The binder covered an arginine-rich surface of loops and short helices, with several aromatic side chains, on the signal recognition particle 19 kDa protein of a Candidatus Bathyarchaeota archaeon. All structures and outcomes here were computed, and none was measured at the bench.

Target sequence: MKLKNRVIVWLVYLDSKRSRRSGRRLPRDIAVDNPKLEELIEAAKKLNLNPEAYPNKAYPRSWWDETGYIIVDKKWPKQELLKKLAEEIAKIRIDKSKMISR

Starting antibody Fv: VH: EVKLHQSGAELVNPGASVKISCKAPGYTFTDNFTEWVKQRPGHGLEWIGEIDRNVDFTNYNEKFKDKATFTADTSSNTAYMQLSSLTSDDSAVYYCAKNDLIYWGQGTTVTVSS VL: DIELTQSPSSMYASLGERVTITCKASQDIKKRVNWFQQKPGKSPKTLIYHATRLLDGVPSRFSGSGSGQDYSLIISSLEFEDMGIYYCLQDHGDYVTFGGGTKLELK

In silico complex, binder last:
């Protein structure tokens, strides 16, 4: 079954601590250190991607770890979509850091 | 069980290109990988790389990044590997595989004429 | 690259014998090991995945064990159809690498 105009984004795609074989789909310097599914959901909402979250799913190559995935609108080419999600998580982390220091 | 069918044997001239096909089961949410392996007599097995069709991601073994190009056609559920600038060193059996190299195709023999 | 050293490179064994083939990785590969058999002129046939999991349809005389850097394939009682070349592979890192193979022949 094919997703019409939707893309599965596994949390592990964005994880800088993972090898390419274990799920990483971005260069390490663009990827996110220890990403959380909640951060990915928030990033997707801020980018208006209409996320649907699936938190109790394990990426096939890491079946022991239920990191989850989201399904989002394909607003950009797939690799650009991943980059924008990772960048938005970084922005969210910075914004939360500023709020705490206040 | 996954059944992989590869295109037939190829006899090609040096300097030419060849495109090997691998037909896999239909796309699913979680299983989009096709992997490629080279086997030469007496040289063992070498992983060429993989394509993840879900996010259009390719991961090439550095040895093969200028030799192999992966593509996929989702409408026909077929993955392709093109080998370019063929030399005698490219004469080998090439396998596609799926599910982290659990399921293997039947192999495609490429022979580069001397 | 993660190197896999298979031992022995070849061996002779009798029918009914217990056979053990080893695969040593150059680093911890977190049980990301497959074992497969290849007969002459045939494609690889996976036996064991994730170090210990027997693929459906593979005879129960095959088993896998190990962790960290050290892994084994075991044939509890050798059958005639078990002749061939056995390989390990690892997929822990960015690349997949293979052991050098173990040729198993009847005594």
């Amino acid at each position: 079954m094919k997703l019409k105009n939707r893309v599965i984004v596994w949390l592990v795609y964005l994880d800088s601590k993972r090898s390419r074989r274990s799920g990483r789909r971005l260069p390490r310097d663009i990827a996110v250190d220890n990403p959380k599914l909640e951060e990915l959901i928030e990033a997707a909402k801020k980018l208006n991607l209409n996320p649907e979250a699936y938190p109790n799913k394990a990426y096939p190559r890491s079946w022991w770890d239920e990191t989850g995935y989201i399904i989002v609108d394909k607003k950009w080419p797939k690799q650009e979509l991943l980059k924008k999600l990772a960048e938005e998580i970084a922005k969210i982390r910075i914004d939360k850091s500023k709020m705490i220091s206040r | 069980e996954v059944k992989l069918h590869q295109s037939g044997a190829e006899l090609v001239n040096p300097g030419a290109s060849v495109k090997i096909s691998c037909k896999a089961p239909g796309y699913t949410f979680t299983d989009n990988f096709t992997e490629w392996v080279k086997q030469r007599p007496g040289h063992g097995l070498e992983w060429i790389g993989e394509i993840d069709r879900n996010v259009d991601f390719t991961n090439y073994n550095e040895k093969f990044k200028d030799k192999a190009t992966f593509t996929a056609d989702t409408s026909s559920n077929t993955a392709y590997m093109q080998l370019s600038s063929l030399t005698s060193d490219d004469s080998a059996v090439y396998y596609c595989a799926k599910n982290d190299l659990i399921y293997w195709g039947q192999g495609t023999t490429v022979t580069v004429s001397s | 690259d993660i190197e896999l050293t298979q031992s022995p490179s070849s061996m002779y064994a009798s029918l009914g014998e217990r056979v053990t083939i080893t695969c040593k990785a150059s680093q911890d590969i977190k049980k990301r090991v497959n074992w497969f058999q290849q007969k002459p002129g045939k494609s690889p046939k996976t036996l064991i995945y994730h170090a210990t999991r027997l693929l459906d349809g593979v005879p129960s005389r095959f088993s896998g064990s190990g962790s960290g850097q050290d892994y084994s394939l075991i044939i509890s009682s050798l059958e005639f159809e078990d002749m061939g070349i056995y390989y390990c592979l690892q997929d822990h890192g960015d690349y997949v690498t293979f052991g050098g193979g173990t040729k198993l022949e009847l005594k």

Binder residues carry H: for the heavy chain or L: for the light chain; target residues have no prefix. Numbering is sequential along each chain. Each mutant was built on and compared with the incumbent, the best design so far.

## Mutant 1

H:Tyr27Phe, in CDR-H1, left predicted binding about the same. Tyrosine had made a backbone-to-backbone hydrogen bond with Met1, whereas phenylalanine held no lasting contact, suggesting that the bond mattered little.

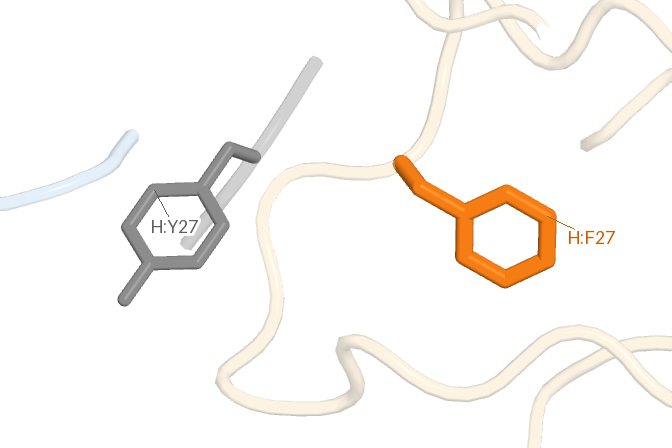
H:Tyr27Phe is overlaid on the new pose, with the old side chain gray and the new orange; target residues, blue in close-ups, are too distant to appear. Here and below, any dashes link polar atoms that lie close in one sampled model; the text counts only contacts that most of the models share.

## Mutant 2

The calculation disfavored H:Tyr27Phe/L:Arg32Val/L:Asp94Pro. L:Arg32 in CDR-L1 had hydrogen-bonded to the Arg61 backbone, while L:Asp94 in CDR-L3 had bonded to the Arg20 backbone and paired with Arg24. Neither replacement side chain could do this, but the mutant could not be placed reliably, leaving the cause uncertain.

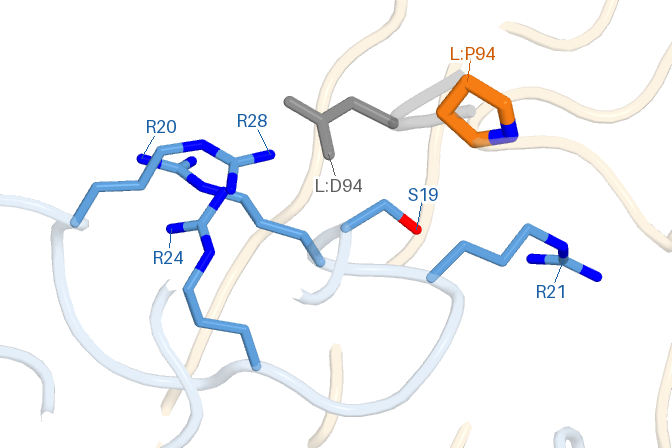
L:Asp94Pro is shown with Ser19, Arg20, Arg21, Arg24 and Arg28.

## Mutant 3

With H:Phe33Tyr in CDR-H1, the modelled interaction was essentially unchanged. Phenylalanine had lain against Arg25, Tyr59 and Arg61; the more polar tyrosine kept only Arg61, at no evident cost.

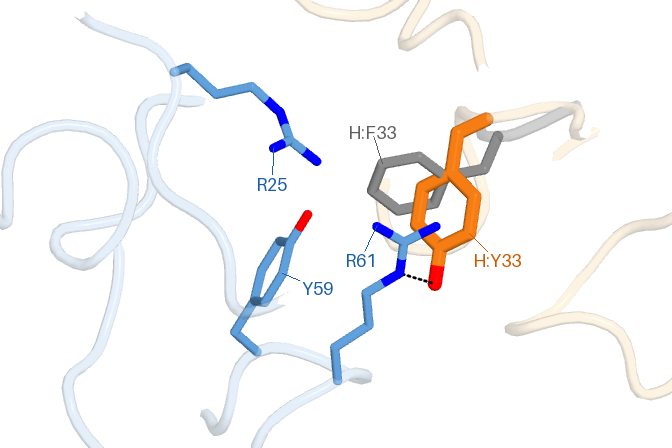
H:Phe33Tyr is shown with Arg25, Tyr59 and Arg61.

## Mutant 4

H:Arg53Ile, in CDR-H2, made little difference to the prediction. Both residues only grazed Lys78, so the positive charge seemed dispensable.

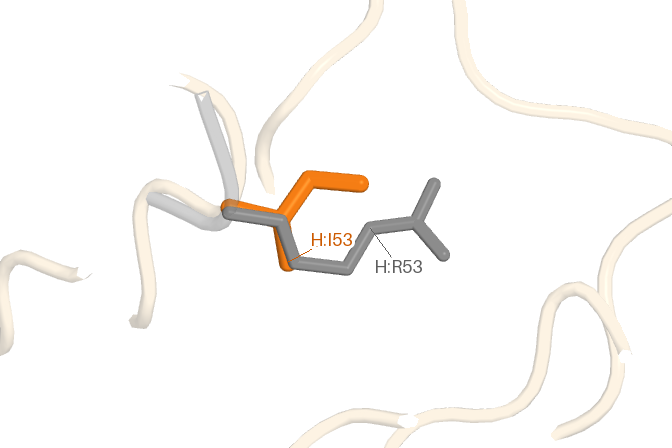
H:Arg53Ile is shown with no target residue in range.

## Mutant 5

H:Phe29Ile/H:Phe33Trp/L:Asp94Tyr was a poorer predicted binder. The edits removed a ring resting on Ile8, enlarged the one beside Tyr59 and took away the acid paired with Arg24. The resulting complex was too uncertain to reveal new contacts, and no edit could be blamed individually.

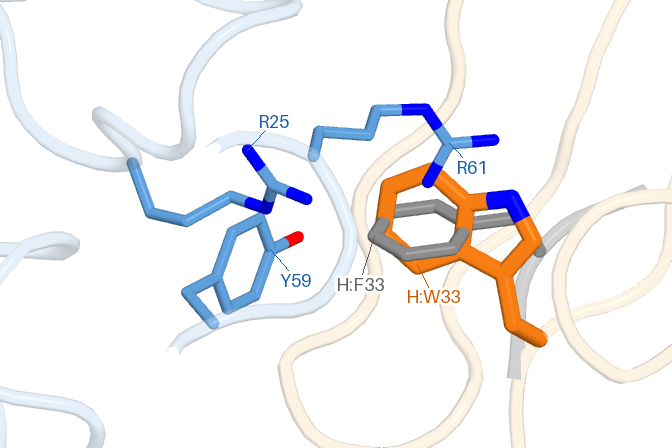
H:Phe33Trp is shown with Arg25, Tyr59 and Arg61.

## Mutant 6

H:Phe33Val was predicted to strengthen binding and became the incumbent. Valine only brushed Arg25, Tyr59 and Arg61, where the ring had packed. Meanwhile H:Asn32 and H:Asp52 gained hydrogen bonds to Tyr13, although H:Asn54 lost its backbone bond to Lys78. A smaller side chain may have let neighboring loops settle better against the target.

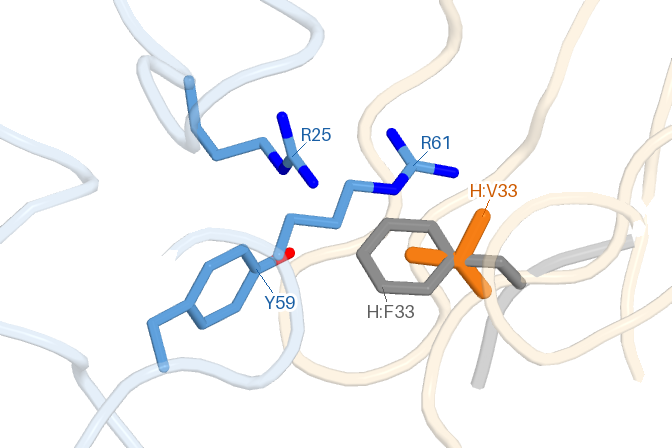
H:Phe33Val is shown with Arg25, Tyr59 and Arg61.

## Mutant 7

The modelled interaction got weaker with H:Asp56Glu in CDR-H2. Aspartate had formed a salt bridge with Lys78, but glutamate merely lay against it. Since the charge was conserved, the extra methylene probably spoiled the local fit.

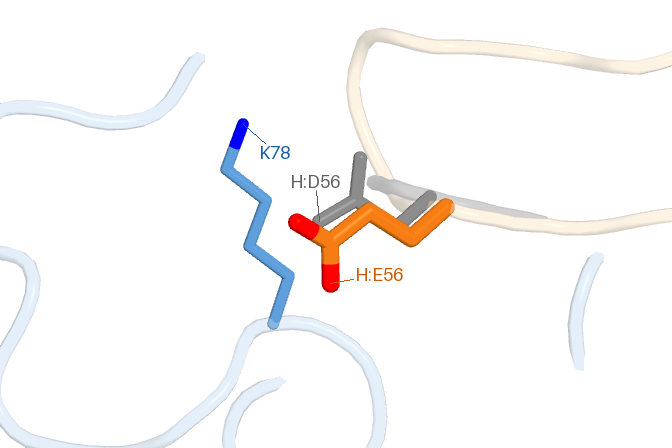
H:Asp56Glu is shown with Lys78.

## Mutant 8

L:His92Gly, in CDR-L3, was neither favored nor disfavored by the calculation. Neither residue touched the target consistently. The H:Asp56 salt bridge to Lys78 also disappeared, apparently without penalty.

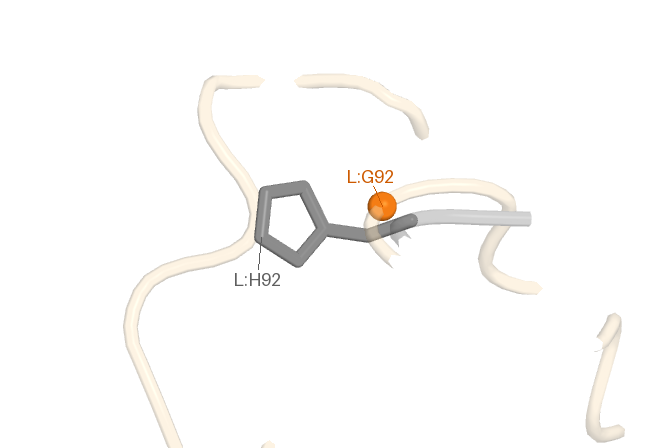
L:His92Gly is shown with no target residue in range.

## Mutant 9

L:Arg53Phe, in CDR-L2, was predicted to weaken binding. Both side chains rested on Trp63, so that contact did not explain the result. Elsewhere, H:Asn32 and H:Asp52 lost their hydrogen bonds to Tyr13 while H:Asn54 gained bonds to Ile8 and Lys78.

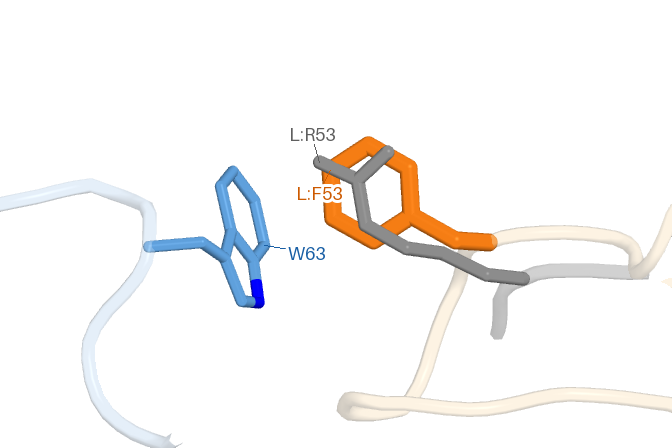
L:Arg53Phe is shown with Trp63.

## Mutant 10

H:Asp56Ala was a far poorer predicted binder. Alanine gave up the Lys78 salt bridge and scarcely reached Gln79, while H:Asn32 and H:Asp52 lost contacts with Tyr13. Removing the carboxylate may have disturbed the seating of the loop as well as the charge pairing.

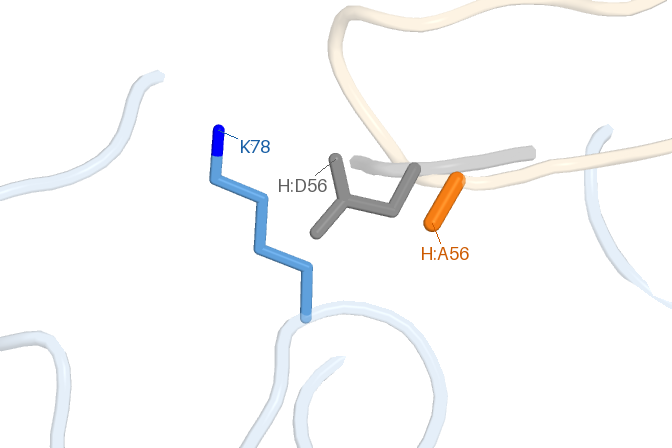
H:Asp56Ala is shown with Lys78.

## Mutant 11

H:Asp56Gln/L:Arg32Tyr/L:Gly93Asp was disfavored by the calculation. Glutamine lost the Lys78 salt bridge, tyrosine traded the bond to the Arg61 backbone for packing against Trp64, and aspartate lost the backbone hydrogen bond that L:Gly93 had made to Ser19. Any of these could have contributed.

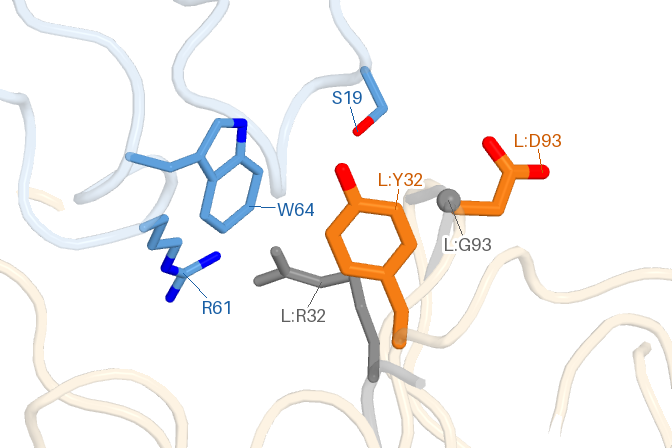
L:Arg32Tyr/L:Gly93Asp is shown with Ser19, Arg61 and Trp64.

## Mutant 12

With L:Arg32Gly/L:Asp91Ser/L:Asp94Gly, the modelled interaction got weaker. The glycines surrendered hydrogen bonds to the Arg61 and Arg20 backbones and a salt bridge to Arg20. At L:91, a backbone hydrogen bond replaced the salt bridge to Arg21. These effects could not be separated.

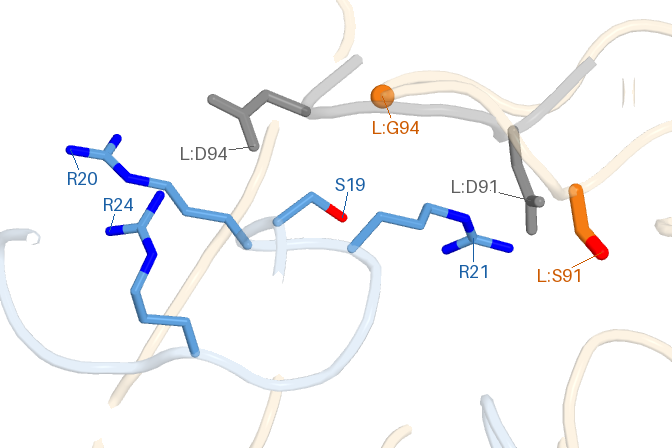
L:Asp91Ser/L:Asp94Gly is shown with Ser19, Arg20, Arg21 and Arg24.

## Mutant 13

The calculation strongly favored L:Asp91Gly in CDR-L3, and the edit was carried forward. The salt bridge to Arg21 gave way to a hydrogen bond from the glycine backbone. H:Asn54 regained bonds to Ile8 and Lys78, though H:Asn32 let go of Tyr13.

Heavy-chain acids already served Arg21, so another carboxylate may have cost more in crowding and lost hydration than it returned. Serine had made the same backbone bond in mutant 12, where the accompanying edits could have masked a benefit.

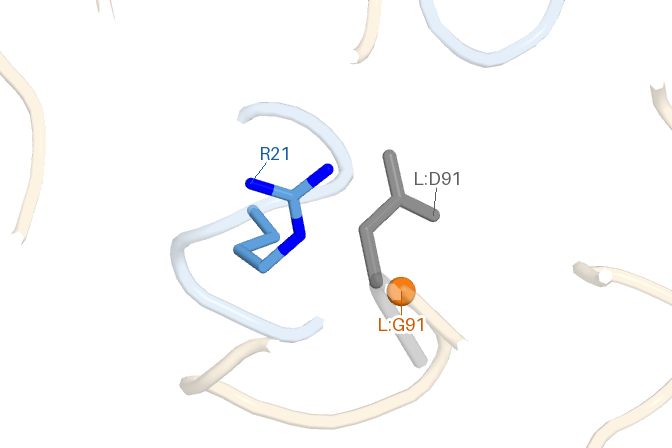
L:Asp91Gly is shown with Arg21.

## Mutant 14

H:Asp56Thr gave a poorer predicted binder. In this incumbent, aspartate only skimmed Lys78 and Gln79, as did threonine, but the mutant lost the salt bridge between H:Glu50 and Arg21. Aspartate's value therefore seemed to extend beyond pairing with Lys78, perhaps to shaping CDR-H2.

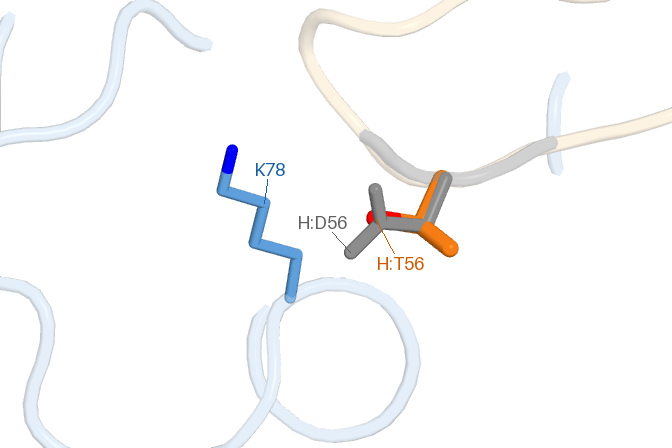
H:Asp56Thr is shown with Lys78.

## Mutant 15

The modelled interaction got stronger with H:Ile102Leu/L:His92Gly/L:Val96Ala, which became the incumbent. Before and after, H:102 in CDR-H3 made no stable target contact, the L:92 backbone bonded to Ser19, and L:96 lay against Arg21. The contacts thus left the gain unexplained. A slimmer CDR-L3 might have helped, although L:His92Gly alone had been neutral in an earlier incumbent.

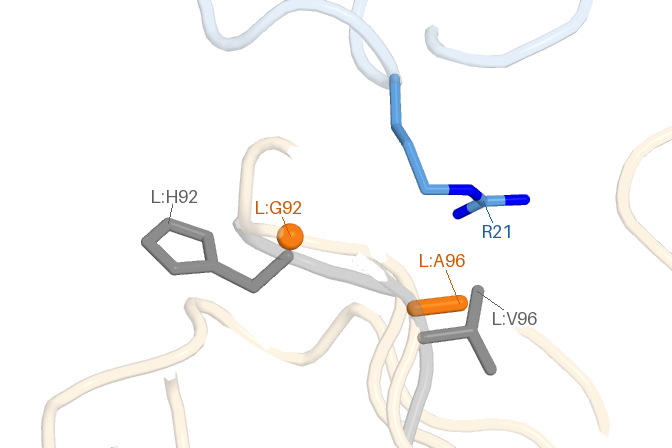
L:His92Gly/L:Val96Ala is shown with Arg21.

## Mutant 16

L:Arg32Glu was predicted to weaken binding. Arginine had sat near the like-charged Arg18, but it had also bonded to the Arg61 backbone and leaned on Trp64. Glutamate, whose side chain cannot donate that bond, only grazed Trp64. The lost contacts apparently outweighed any relief from repulsion.

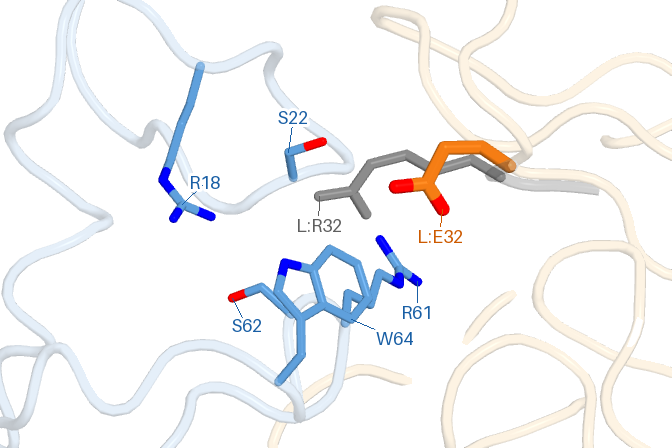
L:Arg32Glu is shown with Arg18, Ser22, Arg61, Ser62 and Trp64.

## Mutant 17

The framework edit L:Tyr49Phe left predicted binding much as it was and was not kept. Either ring packed against Trp63, suggesting that the hydroxyl added little.

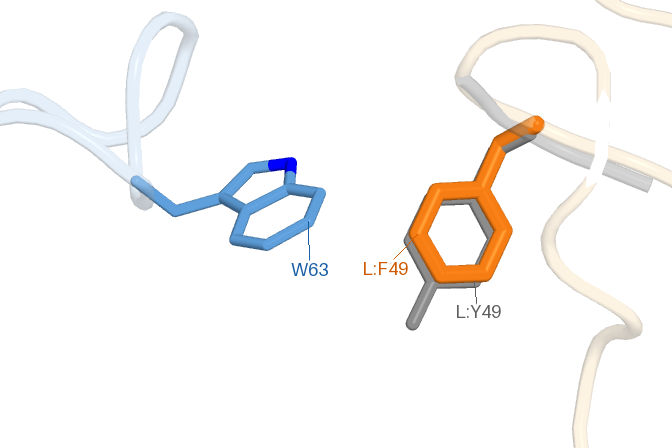
L:Tyr49Phe is shown with Trp63.

## The resulting design

Mutant 15 was the best overall, a far better predicted binder than the start, with a confidently modelled interface. It carried H:Phe33Val/H:Ile102Leu/L:Asp91Gly/L:His92Gly/L:Val96Ala.

Final sequence: VH: EVKLHQSGAELVNPGASVKISCKAPGYTFTDNVTEWVKQRPGHGLEWIGEIDRNVDFTNYNEKFKDKATFTADTSSNTAYMQLSSLTSDDSAVYYCAKNDLLYWGQGTTVTVSS VL: DIELTQSPSSMYASLGERVTITCKASQDIKKRVNWFQQKPGKSPKTLIYHATRLLDGVPSRFSGSGSGQDYSLIISSLEFEDMGIYYCLQGGGDYATFGGGTKLELK

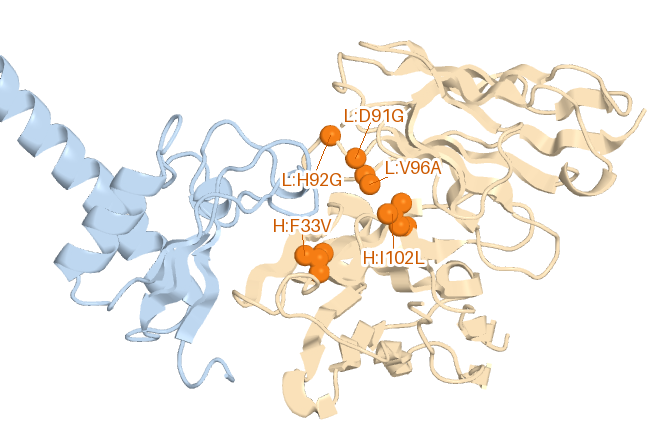
The whole final complex is shown with the target pale blue, the binder pale orange and side chains changed from the start as orange spheres.

The favored design met the target's arginines with acids: H:Glu35 and H:Asp100 paired with Arg21 and Arg61, H:Glu50 with Arg61, H:Asp52 with Arg25, and L:Asp94 with Arg20, Arg24 and Arg28. Around them, H:Phe29, H:Val55 and H:Phe57 supplied nonpolar packing, H:Asn54 and H:Asn59 supplied hydrogen bonds, and L:Tyr49, L:His50 and L:Arg53 covered Trp63. Most of these positions were never edited alone, so their roles were inferred from contacts.

The predictions favored a compact valine at H:33, glycine at L:91 within a CDR-L3 of small residues, aspartate at H:56, and arginine at L:32 and L:53, with either tyrosine or phenylalanine at L:49. They argued against replacing H:Asp56, even with glutamate, and, from combined edits only, against removing L:Asp94. They also discouraged choosing an acid simply because a target arginine lay nearby: at L:32 and L:91, residues making hydrogen bonds that involved a backbone were preferred.